Scientist: The target is an Orn/Lys/Arg decarboxylase C-terminal domain-containing protein from Pseudomonadota, possibly just one domain of it: MTLDDLAERAVATGVVPYPPGIPLLMPGENAGPADGPILGYLKALEAYDLRFPGFTHDTHGVEVEEGVYHVYCLTQ

The starting minibinder is: GPEQEEKDKKEVKRQYDKFQKEQTKIHRDYAKRGYTKKNFKKAIKKMKKILKKAKKLAKKYKSLNFDILDYILENLELAIMLLKVLAVKANQ

This is the structural model for those sequences.
């Protein structure tokens, strides 16, 4: 799922930004509302990576395809 | 001139490396002390001090049009944003 589709969904795997290596989301945790702090941060990180290729962050649990973040969800 | 511009870019890169080391120390400190709301809030204050220094650096070298200056500022803003989220979640 893209970040736009992630609102109020439970993630299948943990989402862990590096730095610092602390889970932002645990497996099974709800990502919160579209305008919430978790999705706000992830969207900002996605935009940052697009602006600064070569300085991208490493976020475990996120697949990146052409600069777009994809997260696996439990709802199916 | 070109020689002075090269010196200025090297100084910006040196300051960037210094800011990255300071950020690493902040992450290491709260990892040792515990993942608590109090410690994340302390980390935010320290990151904001680095951001203040980075804004002064970006203003001083604005004429270089050196894209690493934008990178430095956005990297610090992202670090602060993440710490704010972690502080909210820390009451588990």
């Amino acid at each position: 799922m893209t970040l736009d589709d992630l609102a109020e969904r439970a993630v299948a795997t943990g989402v862990v930004p590096y730095p610092p290596g602390i889970p932002l989301l645990m497996p099974g945790e709800n990502a919160g509302p579209a305008d919430g702090p978790i999705l706000g941060y992830l969207k900002a990180l996605e935009a940052y990576d697009l602006r600064f290729p070569g300085f991208t962050h490493d976020t475990h649990g996120v697949e990146v395809e052409e600069g777009v973040y994809h997260v696996y969800c439990l709802t199916q | 001139g070109p020689e002075q511009e090269e010196k200025d870019k090297k100084e910006v890169k040196r300051q960037y490396d210094k800011f990255q080391k300071e950020q690493t120390k902040i992450h290491r400190d709260y990892a040792k002390r515990g993942y608590t709301k109090k410690n994340f809030k302390k980390a935010i204050k320290k990151m904001k001090k680095i951001l203040k220094k980075a804004k002064k650096l970006a203003k001083k070298y604005k004429s270089l049009n050196f894209d690493i200056l934008d990178y430095i500022l956005e990297n610090l803003e992202l670090a602060i944003m993440l710490l704010k989220v972690l502080a909210v979640k820390a009451n588990q």

Colleague: All structures and binding effects here are computed, so experiments might show something different.

Scientist: What does changing the binder's glutamate 5 to aspartate do?

Colleague: It is predicted to be harmless. Neither side chain makes lasting contact with the target from this spot in the first helix. We keep the starting design.

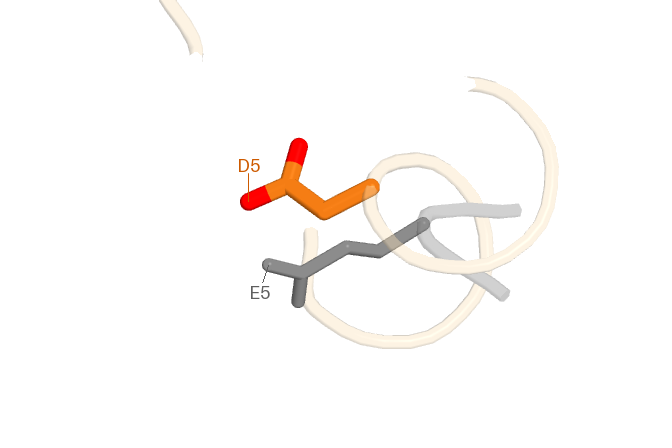
Glutamate 5 to aspartate, with no target residue close enough to draw; close-ups show old side chains gray, new ones orange and target residues blue. Only one of the repeated predictions is pictured each time, with dashes for its possible hydrogen bonds; only those that persist from model to model count as bonds in the text.

Scientist: How about tyrosine 35 to serine, leucine 78 to lysine and leucine 86 to lysine?

Colleague: That mutant is predicted to bind more weakly, and its placement is uncertain. The binder's loop residue Tyr35 and third-helix Leu86 normally touch target Ile22, while Leu78 lies against target Ala44, Leu45 and Tyr48. Polar replacements probably suit these greasy surfaces poorly.

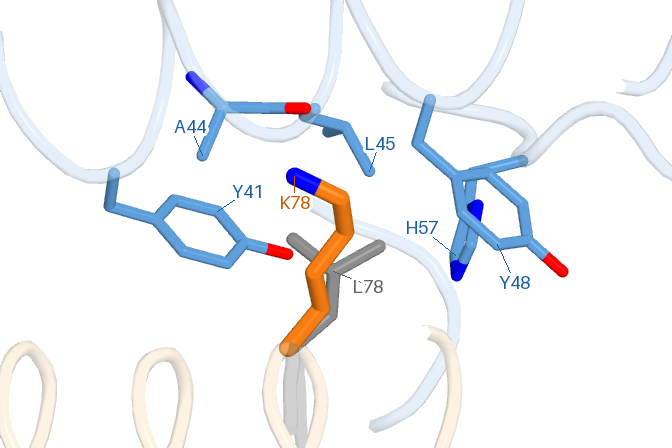
Leucine 78 to lysine, overlaid on the earlier pose, near target Ala44, Leu45 and Tyr48.

Scientist: And aspartate 67 to serine, in the third helix?

Colleague: Predicted binding is essentially unchanged. Either residue only grazes target Phe52, so the starting design stays.

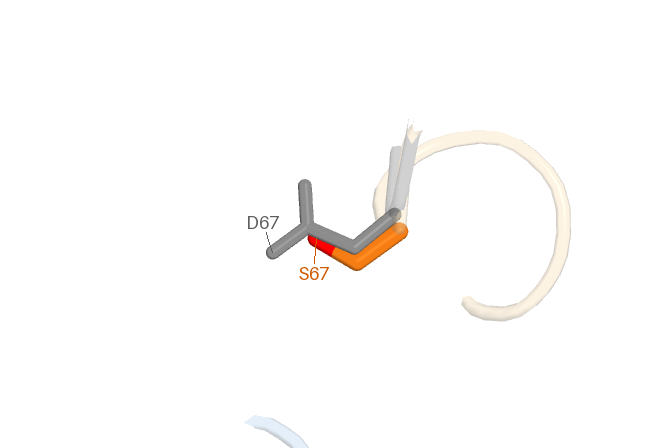
Aspartate 67 to serine, with no target residue near enough to show.

Scientist: What about leucine 78 to phenylalanine with lysine 89 to leucine?

Colleague: The pair is predicted to be harmful, and no reliable bound arrangement emerges. Leucine cannot reproduce Lys89's salt bridge to target Glu29 or its hydrogen bond to the backbone of target Leu24. Phenylalanine may also fit poorly at 78, but the effects can't be separated.

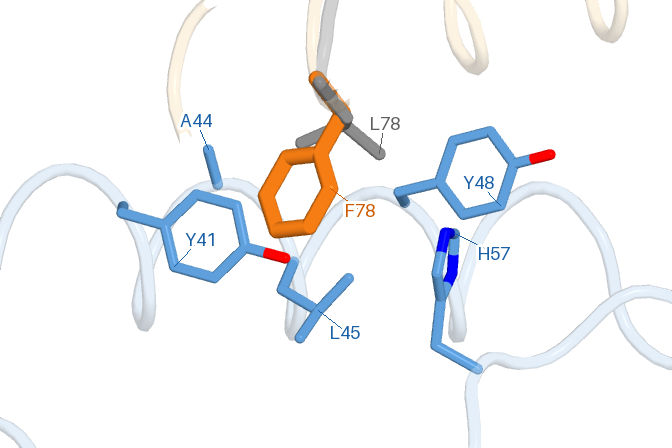
Leucine 78 to phenylalanine, superimposed on the earlier pose, beside target Ala44, Leu45 and Tyr48.

Scientist: Suppose we change proline 2 to asparagine and tyrosine 71 to alanine.

Colleague: This mutant is predicted to bind far more tightly and becomes the best design so far. Position 2 has no stable target contact either way. Tyr71 lay against target Tyr48, Phe52 and Phe55; Ala71 keeps both phenylalanines and makes a backbone hydrogen bond with Tyr48. Binder Ile68 and Val85 gain target Phe55 and Ile38 respectively, while binder Tyr30 loses target Ile22. A smaller residue may let the third helix settle better, though both substitutions came together.

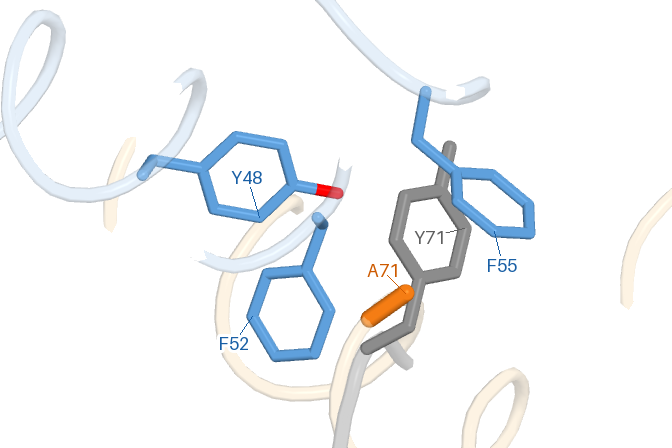
Tyrosine 71 to alanine, with target Tyr48, Phe52 and Phe55.

Scientist: Building on that, what of aspartate 67 to valine, methionine 81 to tyrosine and leucine 82 to tryptophan?

Colleague: Much weaker binding is predicted, despite added contacts. Val67 rests against target Phe52, and Tyr81 adds target Gly40 and a hydrogen bond to Tyr41's backbone. Trp82 spreads beyond target Pro20 and Tyr41 to Pro17, Ile22 and Leu24. However, binder Val85 loses target Leu24 and Ile38, so the large rings may displace the helix.

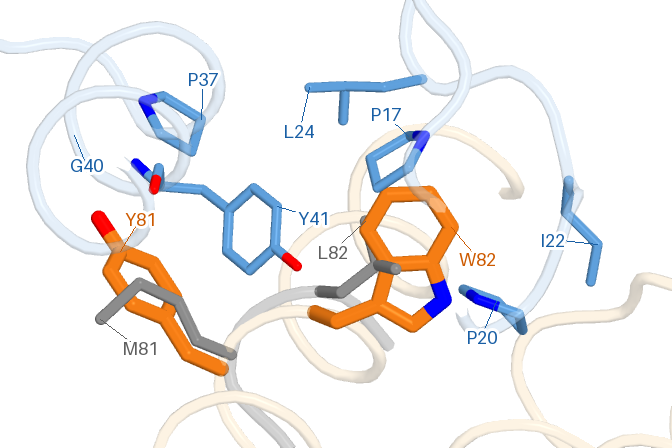
Leucine 82 to tryptophan and methionine 81 to tyrosine, around target Pro20, Leu24, Gly40 and Tyr41.

Scientist: And methionine 81 to tryptophan with lysine 89 to phenylalanine?

Colleague: They are predicted to be harmful. Trp81 keeps target Tyr41 and Ala44 and adds Gly40. Phe89 touches target Ile38 but gives up both of lysine's polar bonds, and binder Val85 again loses target Leu24 and Ile38. The new hydrophobic contact apparently doesn't compensate.

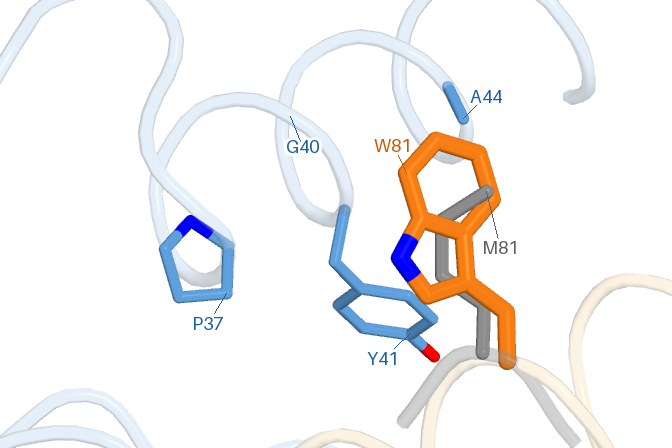
Methionine 81 to tryptophan, near target Pro37, Gly40, Tyr41 and Ala44.

Scientist: What happens with histidine 27 to tyrosine, alanine 71 to tyrosine and leucine 78 to proline?

Colleague: The mutant is predicted to bind more weakly. Tyr27, in the first helix, reaches target Pro19 as well as Pro20, but Tyr71 retains only target Phe55. Pro78 merely brushes target Tyr41 and Leu45, and proline tends to distort helices. Those losses could mask any benefit elsewhere.

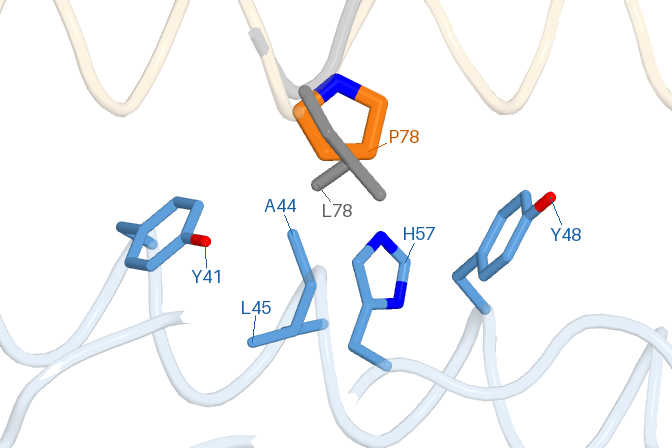
Leucine 78 to proline, facing target Tyr41, Ala44, Leu45 and Tyr48.

Scientist: What about leucine 78 to alanine alone?

Colleague: That is predicted to be very harmful. Leucine's contacts with target Ala44, Leu45 and Tyr48 dwindle to a faint touch on Tyr41 and Leu45. Alanine suits helices, so the likely cause is lost hydrophobic packing. The contacts don't explain why the proline combination suffers less.

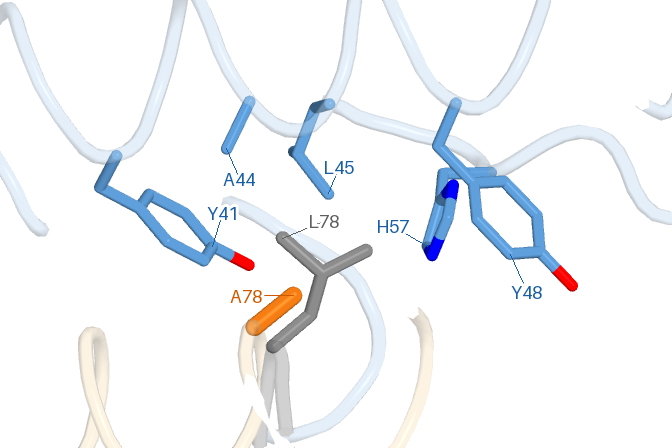
Leucine 78 to alanine, opposite target Tyr41, Ala44, Leu45 and Tyr48.

Scientist: How do histidine 27 to alanine, alanine 71 to tryptophan and valine 85 to tryptophan fare?

Colleague: Predicted binding is far weaker, with no trustworthy pose. Alanine removes the ring that met target Pro20. Tryptophans may crowd the places where Ala71 meets the target's aromatic patch and Val85 meets target Leu24, Pro37 and Ile38.

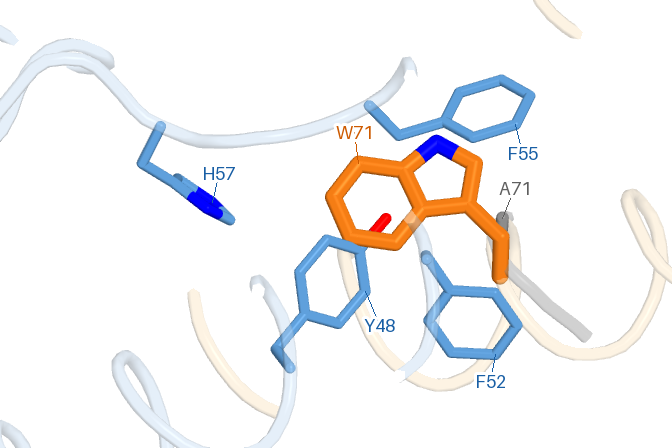
Alanine 71 to tryptophan, overlaid on the earlier pose, with target Tyr48, Phe52, Phe55 and His57.

Scientist: And leucine 78 to glutamine, methionine 81 to lysine and lysine 89 to tryptophan?

Colleague: Together they are predicted to be very harmful, leaving the binder's position uncertain. Polar groups replace hydrophobic ones facing the target helix around Tyr41 and Ala44, and the charge that paired with target Glu29 disappears. Any of these could contribute.

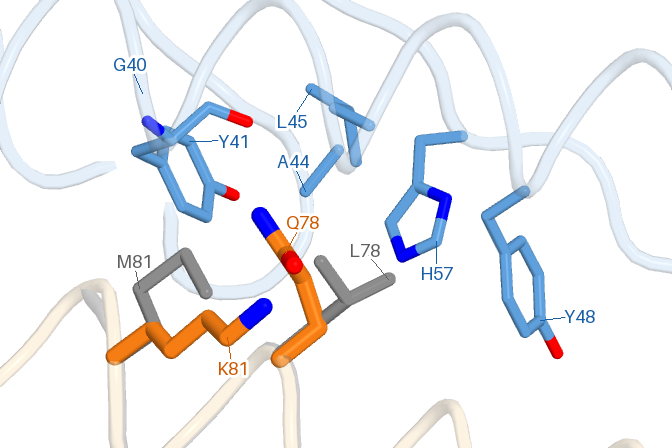
Leucine 78 to glutamine and methionine 81 to lysine, superimposed on the earlier pose, near target Tyr41, Ala44, Leu45 and Tyr48.

Scientist: What about aspartate 70 to tyrosine, leucine 78 to aspartate and valine 85 to lysine?

Colleague: This mutant is predicted to bind much more weakly, again without a dependable pose. Asp70 lay against target Phe52, and tyrosine's effect there is unclear. Charges at 78 and 85 would face hydrophobic patches, where shedding their water is probably costly.

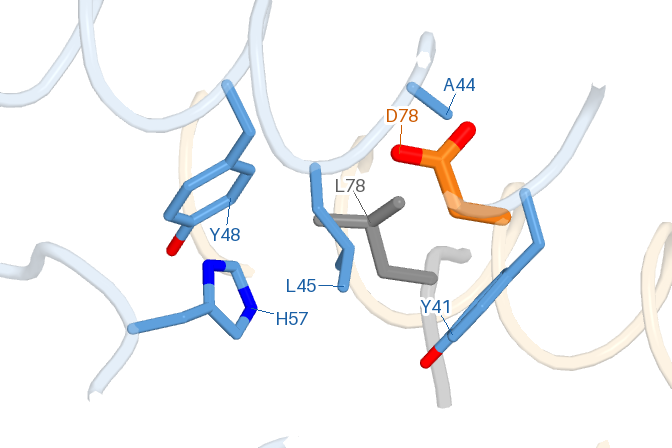
Leucine 78 to aspartate, with target Tyr41, Ala44, Leu45 and Tyr48.

Scientist: And methionine 81 to leucine?

Colleague: It is predicted to be harmless. Leu81 keeps target Tyr41 but loses Ala44, and binder Val85 loses target Leu24. A similarly sized hydrophobic residue seems sufficient, but with no gain, methionine stays.

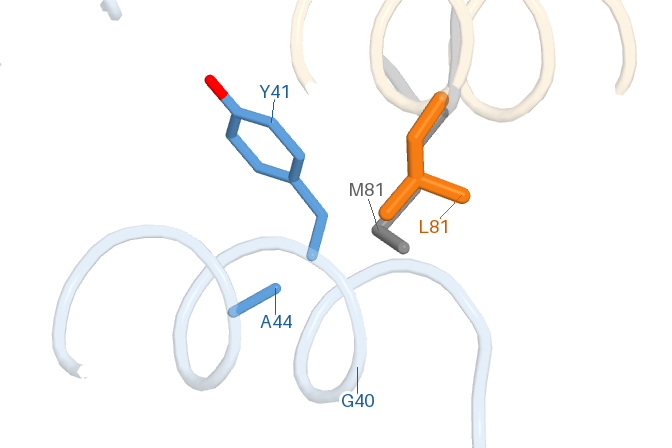
Methionine 81 to leucine, beside target Gly40, Tyr41 and Ala44.

Scientist: What comes of glutamate 74 to aspartate, leucine 82 to methionine and lysine 89 to arginine?

Colleague: Weaker binding is predicted, and the contacts don't really explain it. Asp74 still touches target Tyr48 and Phe52 and forms the salt bridge with Arg51. Met82 keeps target Pro20 and Tyr41. Arg89 preserves lysine's polar bonds and picks up target Ile38, which binder Val85 loses.

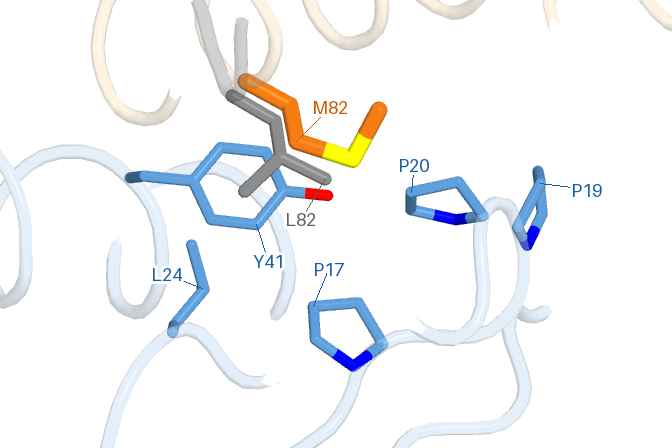
Leucine 82 to methionine, among target Pro17, Pro19, Pro20, Leu24 and Tyr41.

Scientist: What does histidine 27 to tyrosine do by itself?

Colleague: It is predicted to be helpful, and this mutant is now the best design so far. Histidine touched target Pro20, whereas tyrosine also covers Pro19. Aromatic faces stack well against proline rings, which plausibly explains the gain. Binder Asn75 also acquires a hydrogen bond to target His57.

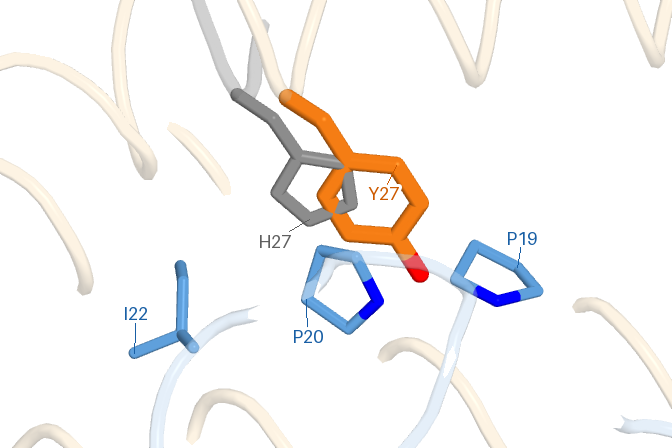
Histidine 27 to tyrosine, with target Pro19, Pro20 and Ile22.

Scientist: And alanine 71 to tyrosine on that background?

Colleague: The mutant is predicted to bind more weakly. Tyr71 touches target Tyr48, Phe52 and Phe55, but the backbone hydrogen bond with Tyr48 goes. Binder Ile68 loses target Phe55, and binder Asn75 loses target His57. This isolates position 71 and suggests that bulk there holds its neighbours away. Alanine stays.

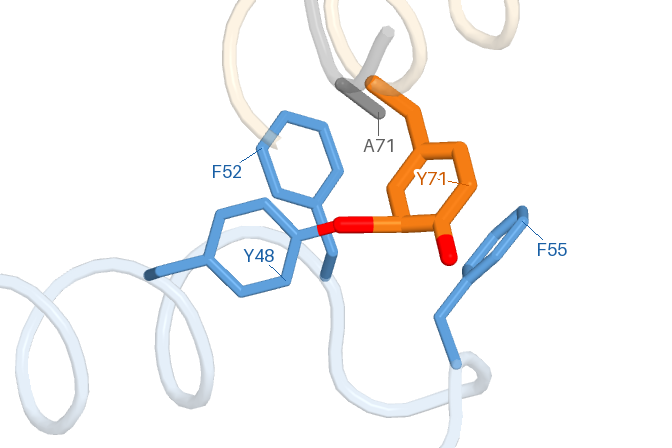
Alanine 71 to tyrosine, against target Tyr48, Phe52 and Phe55.

Scientist: How about aspartate 67 to serine, asparagine 75 to aspartate and valine 85 to isoleucine?

Colleague: The combination is predicted to bind more tightly, so we keep it. Ser67 still only skims target Phe52. Asp75 keeps its contact with target Tyr48 and hydrogen bond to His57. Ile85 extends beyond target Leu24 and Pro37 to Ile38 and Tyr41, although binder Asp70 loses a salt bridge to target Arg51 and Met81 loses target Ala44. Fuller packing at 85 is a plausible cause, but it isn't isolated.

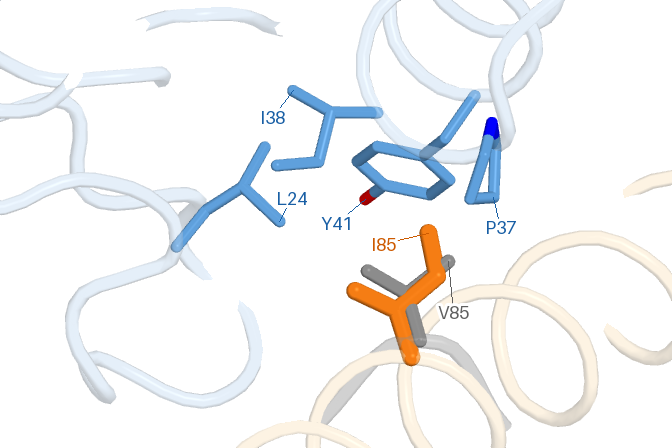
Valine 85 to isoleucine, with target Leu24, Pro37, Ile38 and Tyr41.

Scientist: Which design is best overall?

Colleague: That one, with a confidently modelled interface and far tighter predicted binding than the start. It carries Asn2, Tyr27, Ser67, Ala71, Asp75 and Ile85: GNEQEEKDKKEVKRQYDKFQKEQTKIYRDYAKRGYTKKNFKKAIKKMKKILKKAKKLAKKYKSLNFSILDAILEDLELAIMLLKILAVKANQ

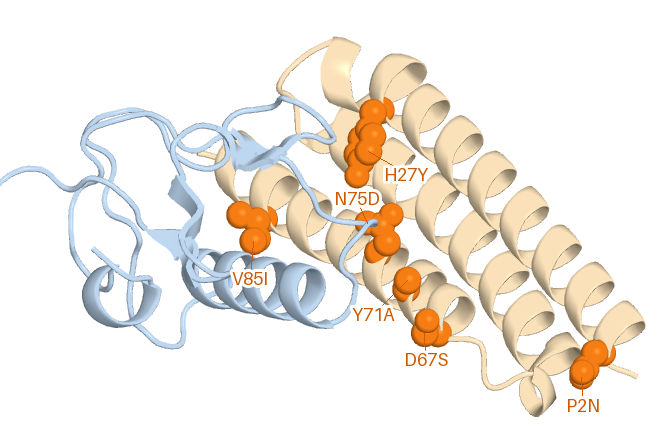
The final complex, with the target pale blue, the binder pale orange and side chains that differ from the start as orange spheres.

Scientist: So what does this target want from a binder?

Colleague: The predictions favor a closely seated third helix with moderately sized hydrophobic side chains. On the binder, that means leucine at 78 against the target helix, methionine or leucine at 81, and Leu82 and Ile85 near target Leu24 and Tyr41. Position 71 does better as alanine than tyrosine beside target Tyr48, Phe52 and Phe55, while tyrosine at 27 suits target Pro19 and Pro20.

The favored design also covers target Ile22 with Tyr35, Phe40 and Leu86. Its Glu74, Asp75 and Lys89 provide polar partners for target Arg51, His57 and Glu29, respectively.

The predictions argue against shrinking Leu78. With less certainty, since these substitutions came in groups, they also disfavor charges on the hydrophobic face, large rings at 78, 81, 82 or 85, and hydrophobic replacements for Lys89.